Side-chain replacements in a nanobody against glutaconyl-CoA decarboxylase subunit gamma

A glutamate set between hydrophobic strand residues, with arginines in the adjoining loop, marks this site on glutaconyl-CoA decarboxylase subunit gamma from the FCB group. All structures and binding outcomes described here are computational estimates, and none has been measured.

Target sequence: MSIDRLFIDSTEYETEVPRNSIRPYTGLPDGRDVKAFIPGTVVEIRIREGDRVASGQVLLLLDAMKMYNEVCSSVDGRVSQLLVSVGDRVEKNQILVRIDT

Starting nanobody (VHH): QVQLQESGGGLVQAGGSLRLSCAASGHSLSNYRVGWFRQAPGKEREFVGAIIFKVGRTSYADSVKDRFTISRDNAKNTVYLEMNNLKPEDTAVYYCAASDYLYLGATSPSDWDYWGQGTQVTVSS

Predicted structure:
Amino acid sequence: MSIDRLFIDSTEYETEVPRNSIRPYTGLPDGRDVKAFIPGTVVEIRIREGDRVASGQVLLLLDAMKMYNEVCSSVDGRVSQLLVSVGDRVEKNQILVRIDT
Amino acid sequence: QVQLQESGGGLVQAGGSLRLSCAASGHSLSNYRVGWFRQAPGKEREFVGAIIFKVGRTSYADSVKDRFTISRDNAKNTVYLEMNNLKPEDTAVYYCAASDYLYLGATSPSDWDYWGQGTQVTVSS
């Protein structure tokens, strides 16, 4: 087992958090990763990289279970990456879009 | 760069049918949507309908629903507009257009990157 660890020195550095090997992540769910909630085929994409989006905005459609399913943003932000194309088969939990907040 | 060429225009009597073709060269249409627009004299260019080429998903303007059908042929890199029950108000120059913006709701001419030269359709009484 290989472990990358930062040795956080003692008391003298309480005001800094530079030695933590900690991800710069709050531990909250990352709504910036827009994932497929079911497997399906991408049939329409309503955004482009660089577009501003609002929470609740439909970003793309999946054809799944014989119906069109809306994939929405859960955050306000800007589309930083579009990771799929129309016609792609996607799996549950696959990241489809990344949003910068 | 996608190059588009319309064909199939002409004179037809009201109630008749006509099929337009939009042949593409330079690139495959597989990553594009293809749309049809029309422009009557003295009017602005009007959206008619569109297809997302790879998956065949279509959308149409209300004025042509149930009369016009858009289809494609992957092997020929071509999109078709089948027009039935034609009316004199369908008289216009018909243009095909293409965009890699794969949203069928983007129906403004400014949402489209590549345009054909147009083909005249005239519907007589």
């Amino acid at each position: 087992m290989s472990i990358d660890r930062l040795f956080i020195d003692s008391t003298e550095y309480e005001t800094e958090v530079p030695r933590n090997s900690i991800r710069p992540y709050t531990g909250l769910p990352d709504g910036r990763d827009v994932k497929a909630f079911i497997p399906g085929t991408v049939v329409e994409i309503r955004i482009r990289e660089g577009d501003r989006v609002a929470s609740g905005q439909v970003l793309l459609l999946l054809d799944a279970m014989k119906m069109y399913n809306e994939v929405c943003s859960s955050v306000d932000g800007r589309v930083s990456q579009l990771l799929v194309s129309v016609g792609d088969r996607v799996e549950k939990n696959q990241i489809l879009v990344r949003i910068d907040t | 760069q996608v190059q588009l060429q319309e064909s199939g225009g002409g004179l037809v009597q009201a109630g008749g049918s006509l099929r337009l073709s939009c042949a593409a060269s330079g690139h495959s249409l597989s990553n594009y949507r293809v749309g049809w627009f029309r422009q009557a004299p003295g009017k602005e260019r009007e959206f008619v309908g569109a297809i997302i080429f790879k998956v065949g998903r279509t959308s149409y303007a209300d004025s042509v629903k149930d009369r016009f059908t858009i289809s494609r042929d992957n092997a020929k890199n071509t999109v078709y507009l089948e027009m039935n029950n034609l009316k004199p108000e369908d008289t216009a120059v018909y243009y095909c257009a293409a965009s890699d913006y794969l949203y069928l709701g983007a129906t403004s001419p400014s949402d489209w990157d590549y345009w054909g030269q147009g083909t005249q359709v005239t519907v007589s009484s």

Numbering runs sequentially along each chain, without an antibody scheme. In the starting model the glutamate, target E44, touches binder I52, forms a salt bridge with binder R57 and hydrogen-bonds to the backbone of binder L104. The binder's CDR2 also covers target V43, Y68, V86 and G87, while its CDR3 meets target R46, R48 and V86. This nanobody serves as the working design until a variant is predicted to surpass it.

Grafting W112->Y onto the working design loosens its predicted grip on the target. This CDR3 tryptophan has no stable contact with the target, yet the variant cannot be placed reliably. The contacts do not explain the loss, though the larger ring may support the loop.

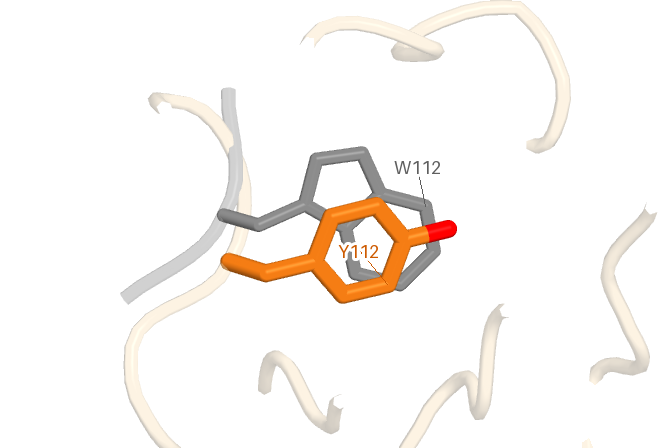
W112->Y is shown with the old side chain gray and the new one orange, while target residues, blue in close-ups, are too distant to appear. Only one of the repeated predictions is pictured each time, with dashes for its possible hydrogen bonds; the text follows the consensus of the predictions, so the two can differ.

The L104->N variant's predicted affinity falls sharply. Binder L104, in CDR3, bonds to target E44 through its backbone, whereas the asparagine design has no dependable binding geometry. Since asparagine offers the same backbone group, the leucine side chain probably helps to position it.

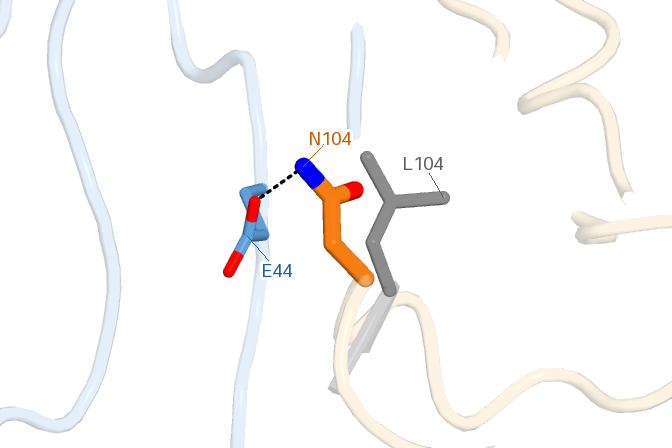
L104->N is shown with target E44.

For Y101->A, modelled binding deteriorates. The CDR3 tyrosine hydrogen-bonds to the backbone of target R46 and rests against target R48, and alanine does neither. Elsewhere, binder D100 gains a salt bridge with target R48, binder Y103 reaches target E44, and binder R57 no longer sits near target R46. These adjustments apparently fail to make up for the missing ring.

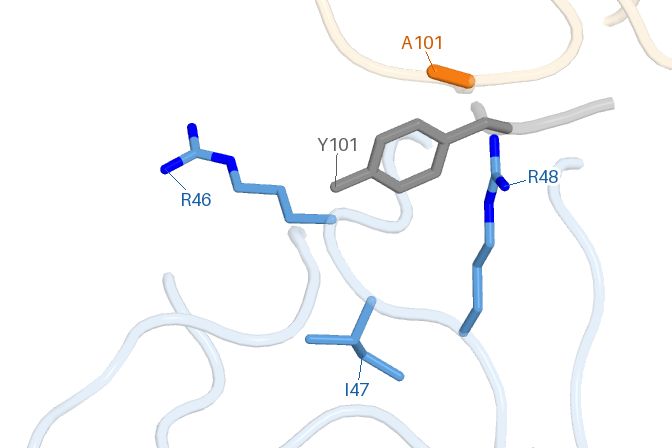
Y101->A is shown with target R46, I47 and R48.

Introduced together, L102->F/L104->P severely compromise the computed affinity. The original leucines touch target V86 and bond to target E44, respectively, and no convincing complex emerges without them. Proline lacks a backbone amide hydrogen and restricts loop shape, making it a plausible cause, but its effect cannot be separated from that of phenylalanine.

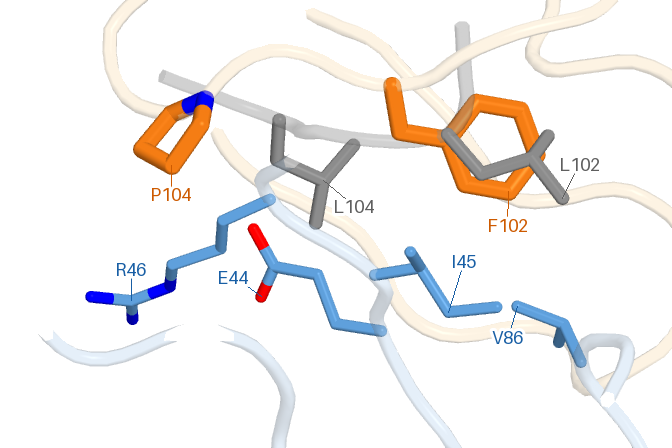
L102->F/L104->P is laid onto the earlier design's pose, beside target E44, I45, R46 and V86.

Placing S28->T in the working design leaves its predicted grip about the same. Neither small hydroxyl side chain engages the target consistently from this CDR1 position, which fits the neutral result. Serine is retained.

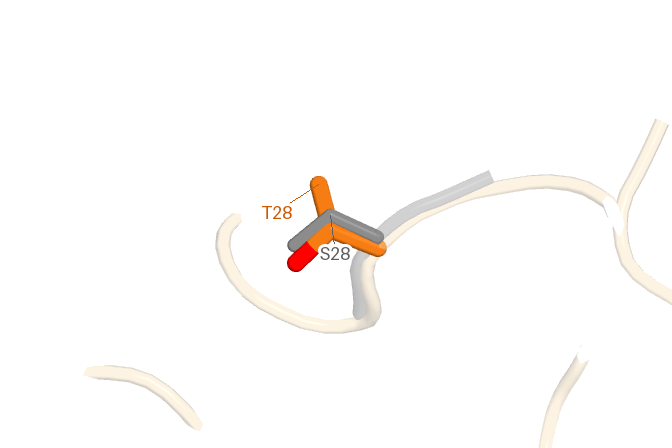
S28->T is shown with no target residue near enough to draw.

The Y101->H variant's expected affinity drops steeply. Tyrosine's contacts with target R46 and R48 give way to an uncertain binding mode. A smaller, more polar ring may suit this arginine-bearing loop poorly, although the contacts do not show why histidine fares worse than alanine.

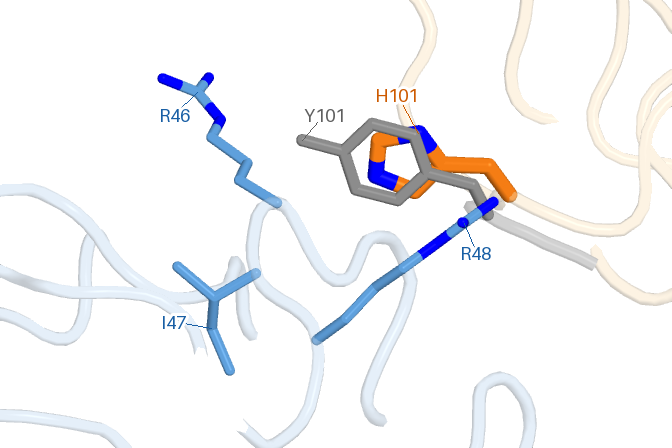
Y101->H is shown with target R46, I47 and R48.

With L102->E, predicted binding holds roughly steady. Glutamate still leans on target V86, presumably through its methylene groups, and its backbone hydrogen-bonds to that of target I45. The position therefore seems to accept a charge without profiting from it, and the working design keeps leucine.

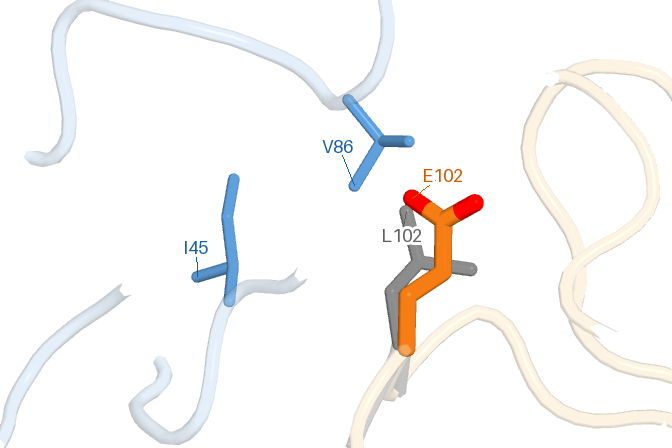
L102->E is shown with target I45 and V86.

Introduced into CDR3, G105->V greatly weakens the modelled affinity. Glycine only grazes target E44, and the valine design finds no well-defined position on the target. The loop may need glycine's backbone freedom here, or may lack room for a branched side chain.

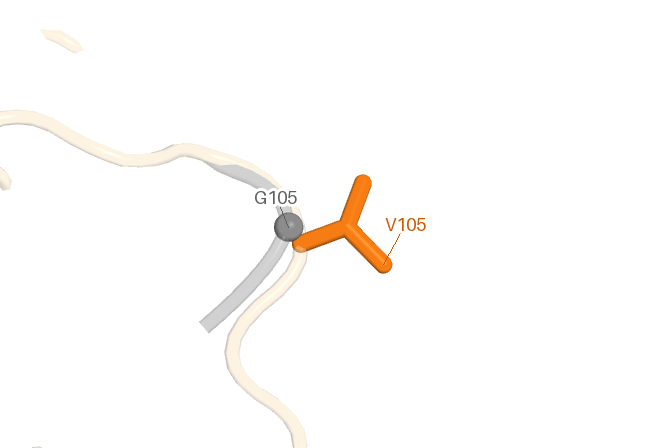
G105->V is shown with no target residue within drawing range.

Grafting Y103->A onto the working design loosens its computed grip. This CDR3 tyrosine lies against target R46, and with alanine the arrangement of the complex becomes doubtful. Aromatic rings pair well with arginine's flat, charged end, so losing that surface is a likely explanation.

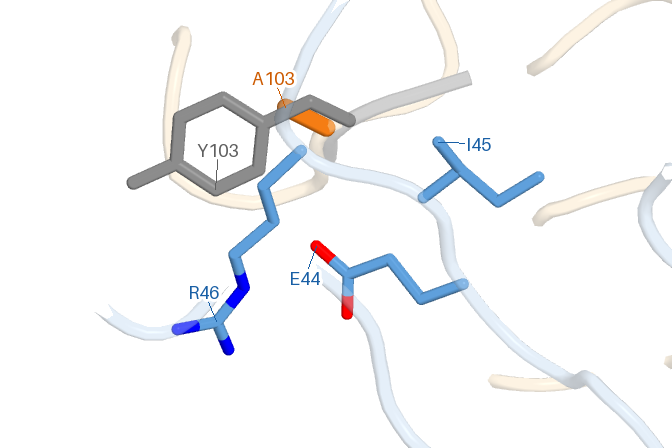
Y103->A is shown with target E44, I45 and R46.

The I52->K/Y103->L variant's predicted affinity decreases greatly. Binder I52 and Y103 originally contact target E44 and R46, respectively, but the new design yields no trustworthy complex. Lysine could in principle pair with the glutamate, yet it also brings charge into a packed spot, while leucine removes an aromatic face. Either replacement, or both, could be responsible.

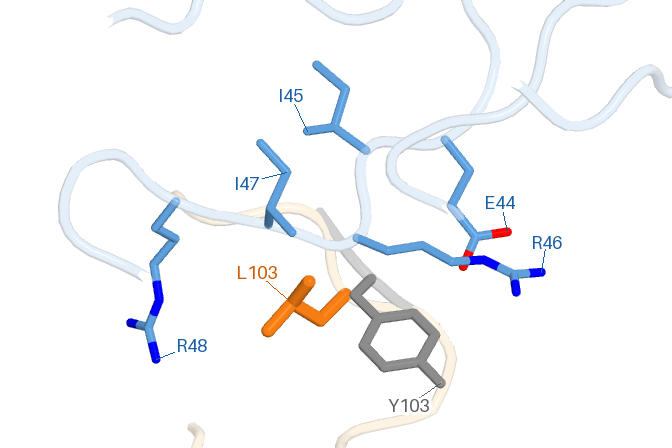
Y103->L is laid onto the earlier design's pose, beside target E44, I45, R46, I47 and R48.

For Y101->F/S108->G, modelled binding improves, and both replacements enter the working design. Phenylalanine gives up the hydrogen bond to the backbone of target R46 and lies along target R46, I47 and R48, suggesting that the ring matters more than the hydroxyl. Binder position 108, also in CDR3, has no lasting target contact before or after. Glycine there could still affect the loop, so the gain belongs to the pair.

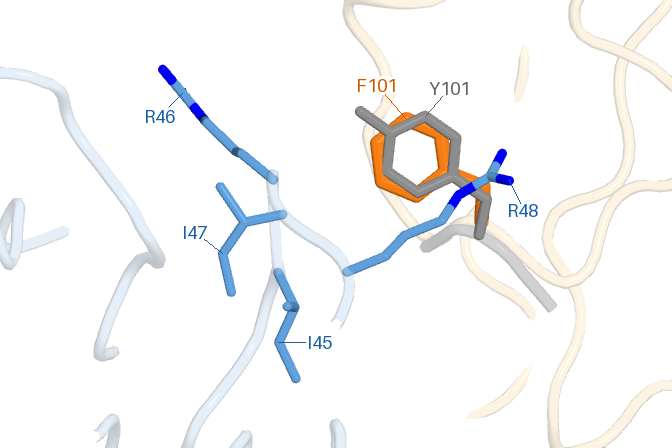
Y101->F is shown with target I45, R46, I47 and R48.

Introduced into this updated binder, L104->H gives a far lower predicted affinity. Leucine here both presses against target E44 and bonds to it through the backbone, whereas histidine leaves the binding geometry unresolved. As with asparagine, a polar side chain appears to be a poor substitute.

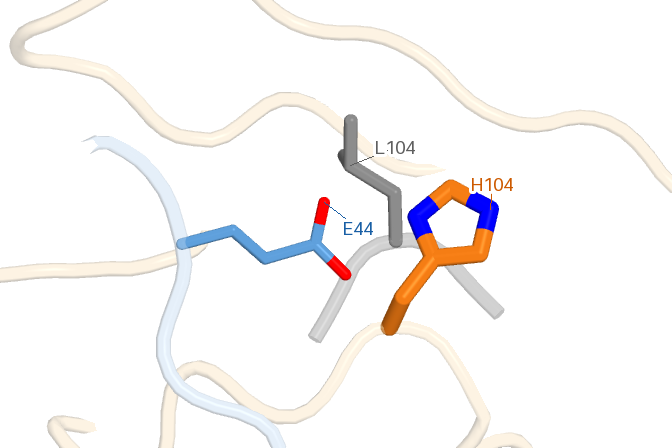
L104->H is shown with target E44.

Adding R33->K to the working design tightens its predicted grip, and the replacement is carried forward. Neither residue makes a persistent target contact from this CDR1 position, so the contacts offer no explanation. Lysine keeps the positive charge with a smaller end group and may act indirectly, within the binder.

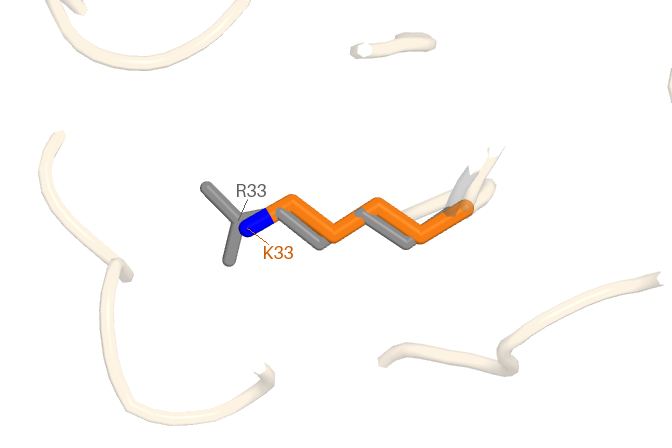
R33->K is shown with no target residue close enough to include.

The R57->L variant's computed affinity increases, making it the working design. The CDR2 arginine forms a salt bridge with target E44 but also sits near the positive charge of target R46. Leucine removes both the attraction and the repulsion while staying in contact with target V43, E44 and Y68. A neutral side chain seems to suit this partly hydrophobic patch of mixed charge better than a salt bridge does.

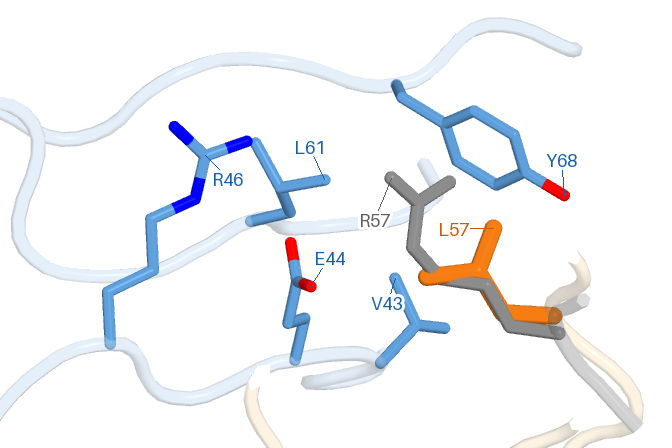
R57->L is shown with target V43, E44, R46, L61 and Y68.

With L102->I, predicted binding deteriorates severely. Both isomers make a main-chain hydrogen bond with target I45 and touch target V86, and binder K54 even gains contact with target G87, so the contacts do not account for the drop. Isoleucine branches next to the backbone, unlike leucine or the tolerated glutamate, and may strain the loop.

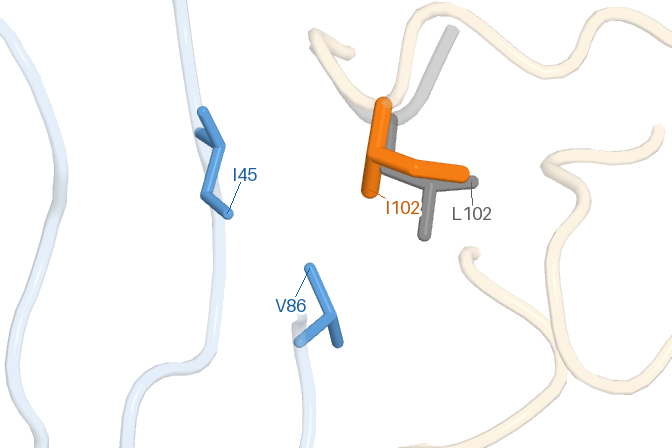
L102->I is shown with target I45 and V86.

Introduced into CDR2, I52->L leaves the expected affinity much reduced. Leucine meets target E44 as isoleucine does, and binder K54 again picks up target G87. No lost contact explains the result, which may reflect a need for isoleucine's particular shape.

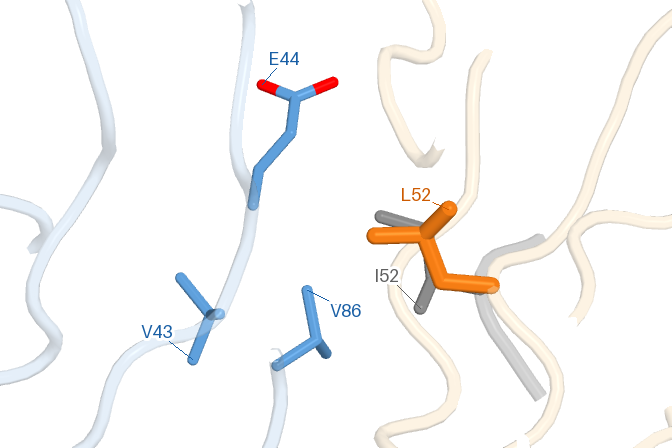
I52->L is shown with target V43, E44 and V86.

Grafting L57->R/L102->S onto the working design loosens its modelled grip. Arginine restores the salt bridge with target E44 and still touches target Y68, but it returns a like charge near target R46 and loses target V43. Serine hydrogen-bonds to the backbone of target I45 but gives up target V86. Binder Y103 gains a main-chain bond with target I45, and binder L104 settles against target E44, without offsetting the loss. Undoing the favorable leucine at binder position 57 probably contributes, while serine's share is unknown.

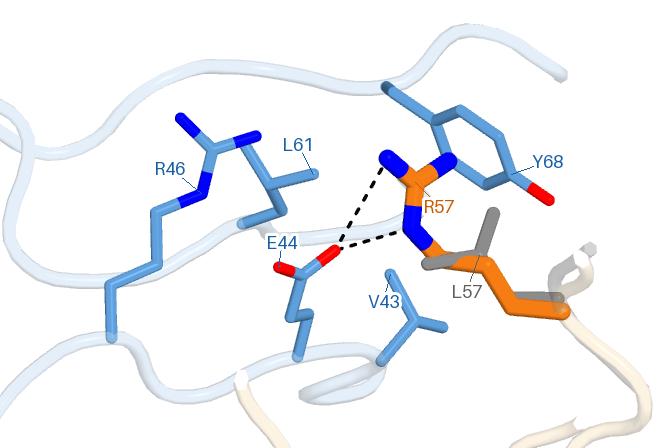
L57->R is shown with target V43, E44, R46, L61 and Y68.

The best design overall carries R33->K/R57->L/Y101->F/S108->G. It is predicted to bind far better than the starting nanobody, and its interface is modelled with confidence.

Final sequence: QVQLQESGGGLVQAGGSLRLSCAASGHSLSNYKVGWFRQAPGKEREFVGAIIFKVGLTSYADSVKDRFTISRDNAKNTVYLEMNNLKPEDTAVYYCAASDFLYLGATGPSDWDYWGQGTQVTVSS

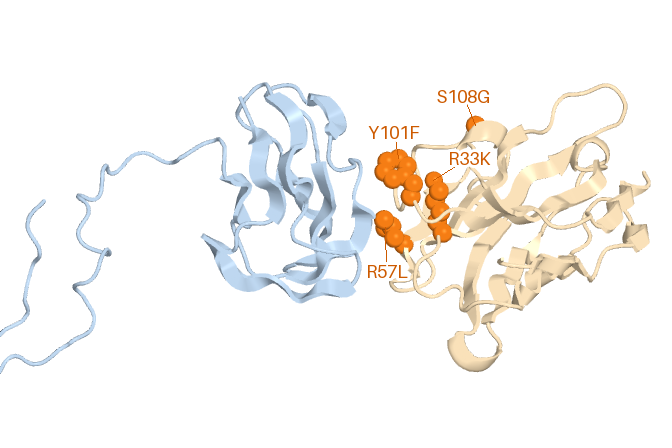
The whole final complex is shown with the target pale blue, the binder pale orange and the side chains that differ from the start as orange spheres.

The predictions favor a binder that covers this charged site with aliphatic and aromatic side chains and makes its hydrogen bonds through the backbone. In CDR2, that means I52 against target E44, V55 against target V43 and V86, and leucine in preference to arginine at position 57, over target V43, E44 and Y68. In CDR3, it means aromatic F101 along target R46, I47 and R48, aromatic Y103 on target R46, and L102 and L104 with backbones bonded to target I45 and E44, respectively. Around this core, the favored binder has K33, G105 and W112, along with G108, which is supported only in combination with F101.

The predictions argue against removing the rings at binder positions 101 and 103, putting histidine at 101, using asparagine or histidine at 104, or enlarging 105 to valine. Binder position 102 tolerates glutamate, yet exchanging leucine and isoleucine there or at position 52 is predicted to be very costly, even though the contacts persist.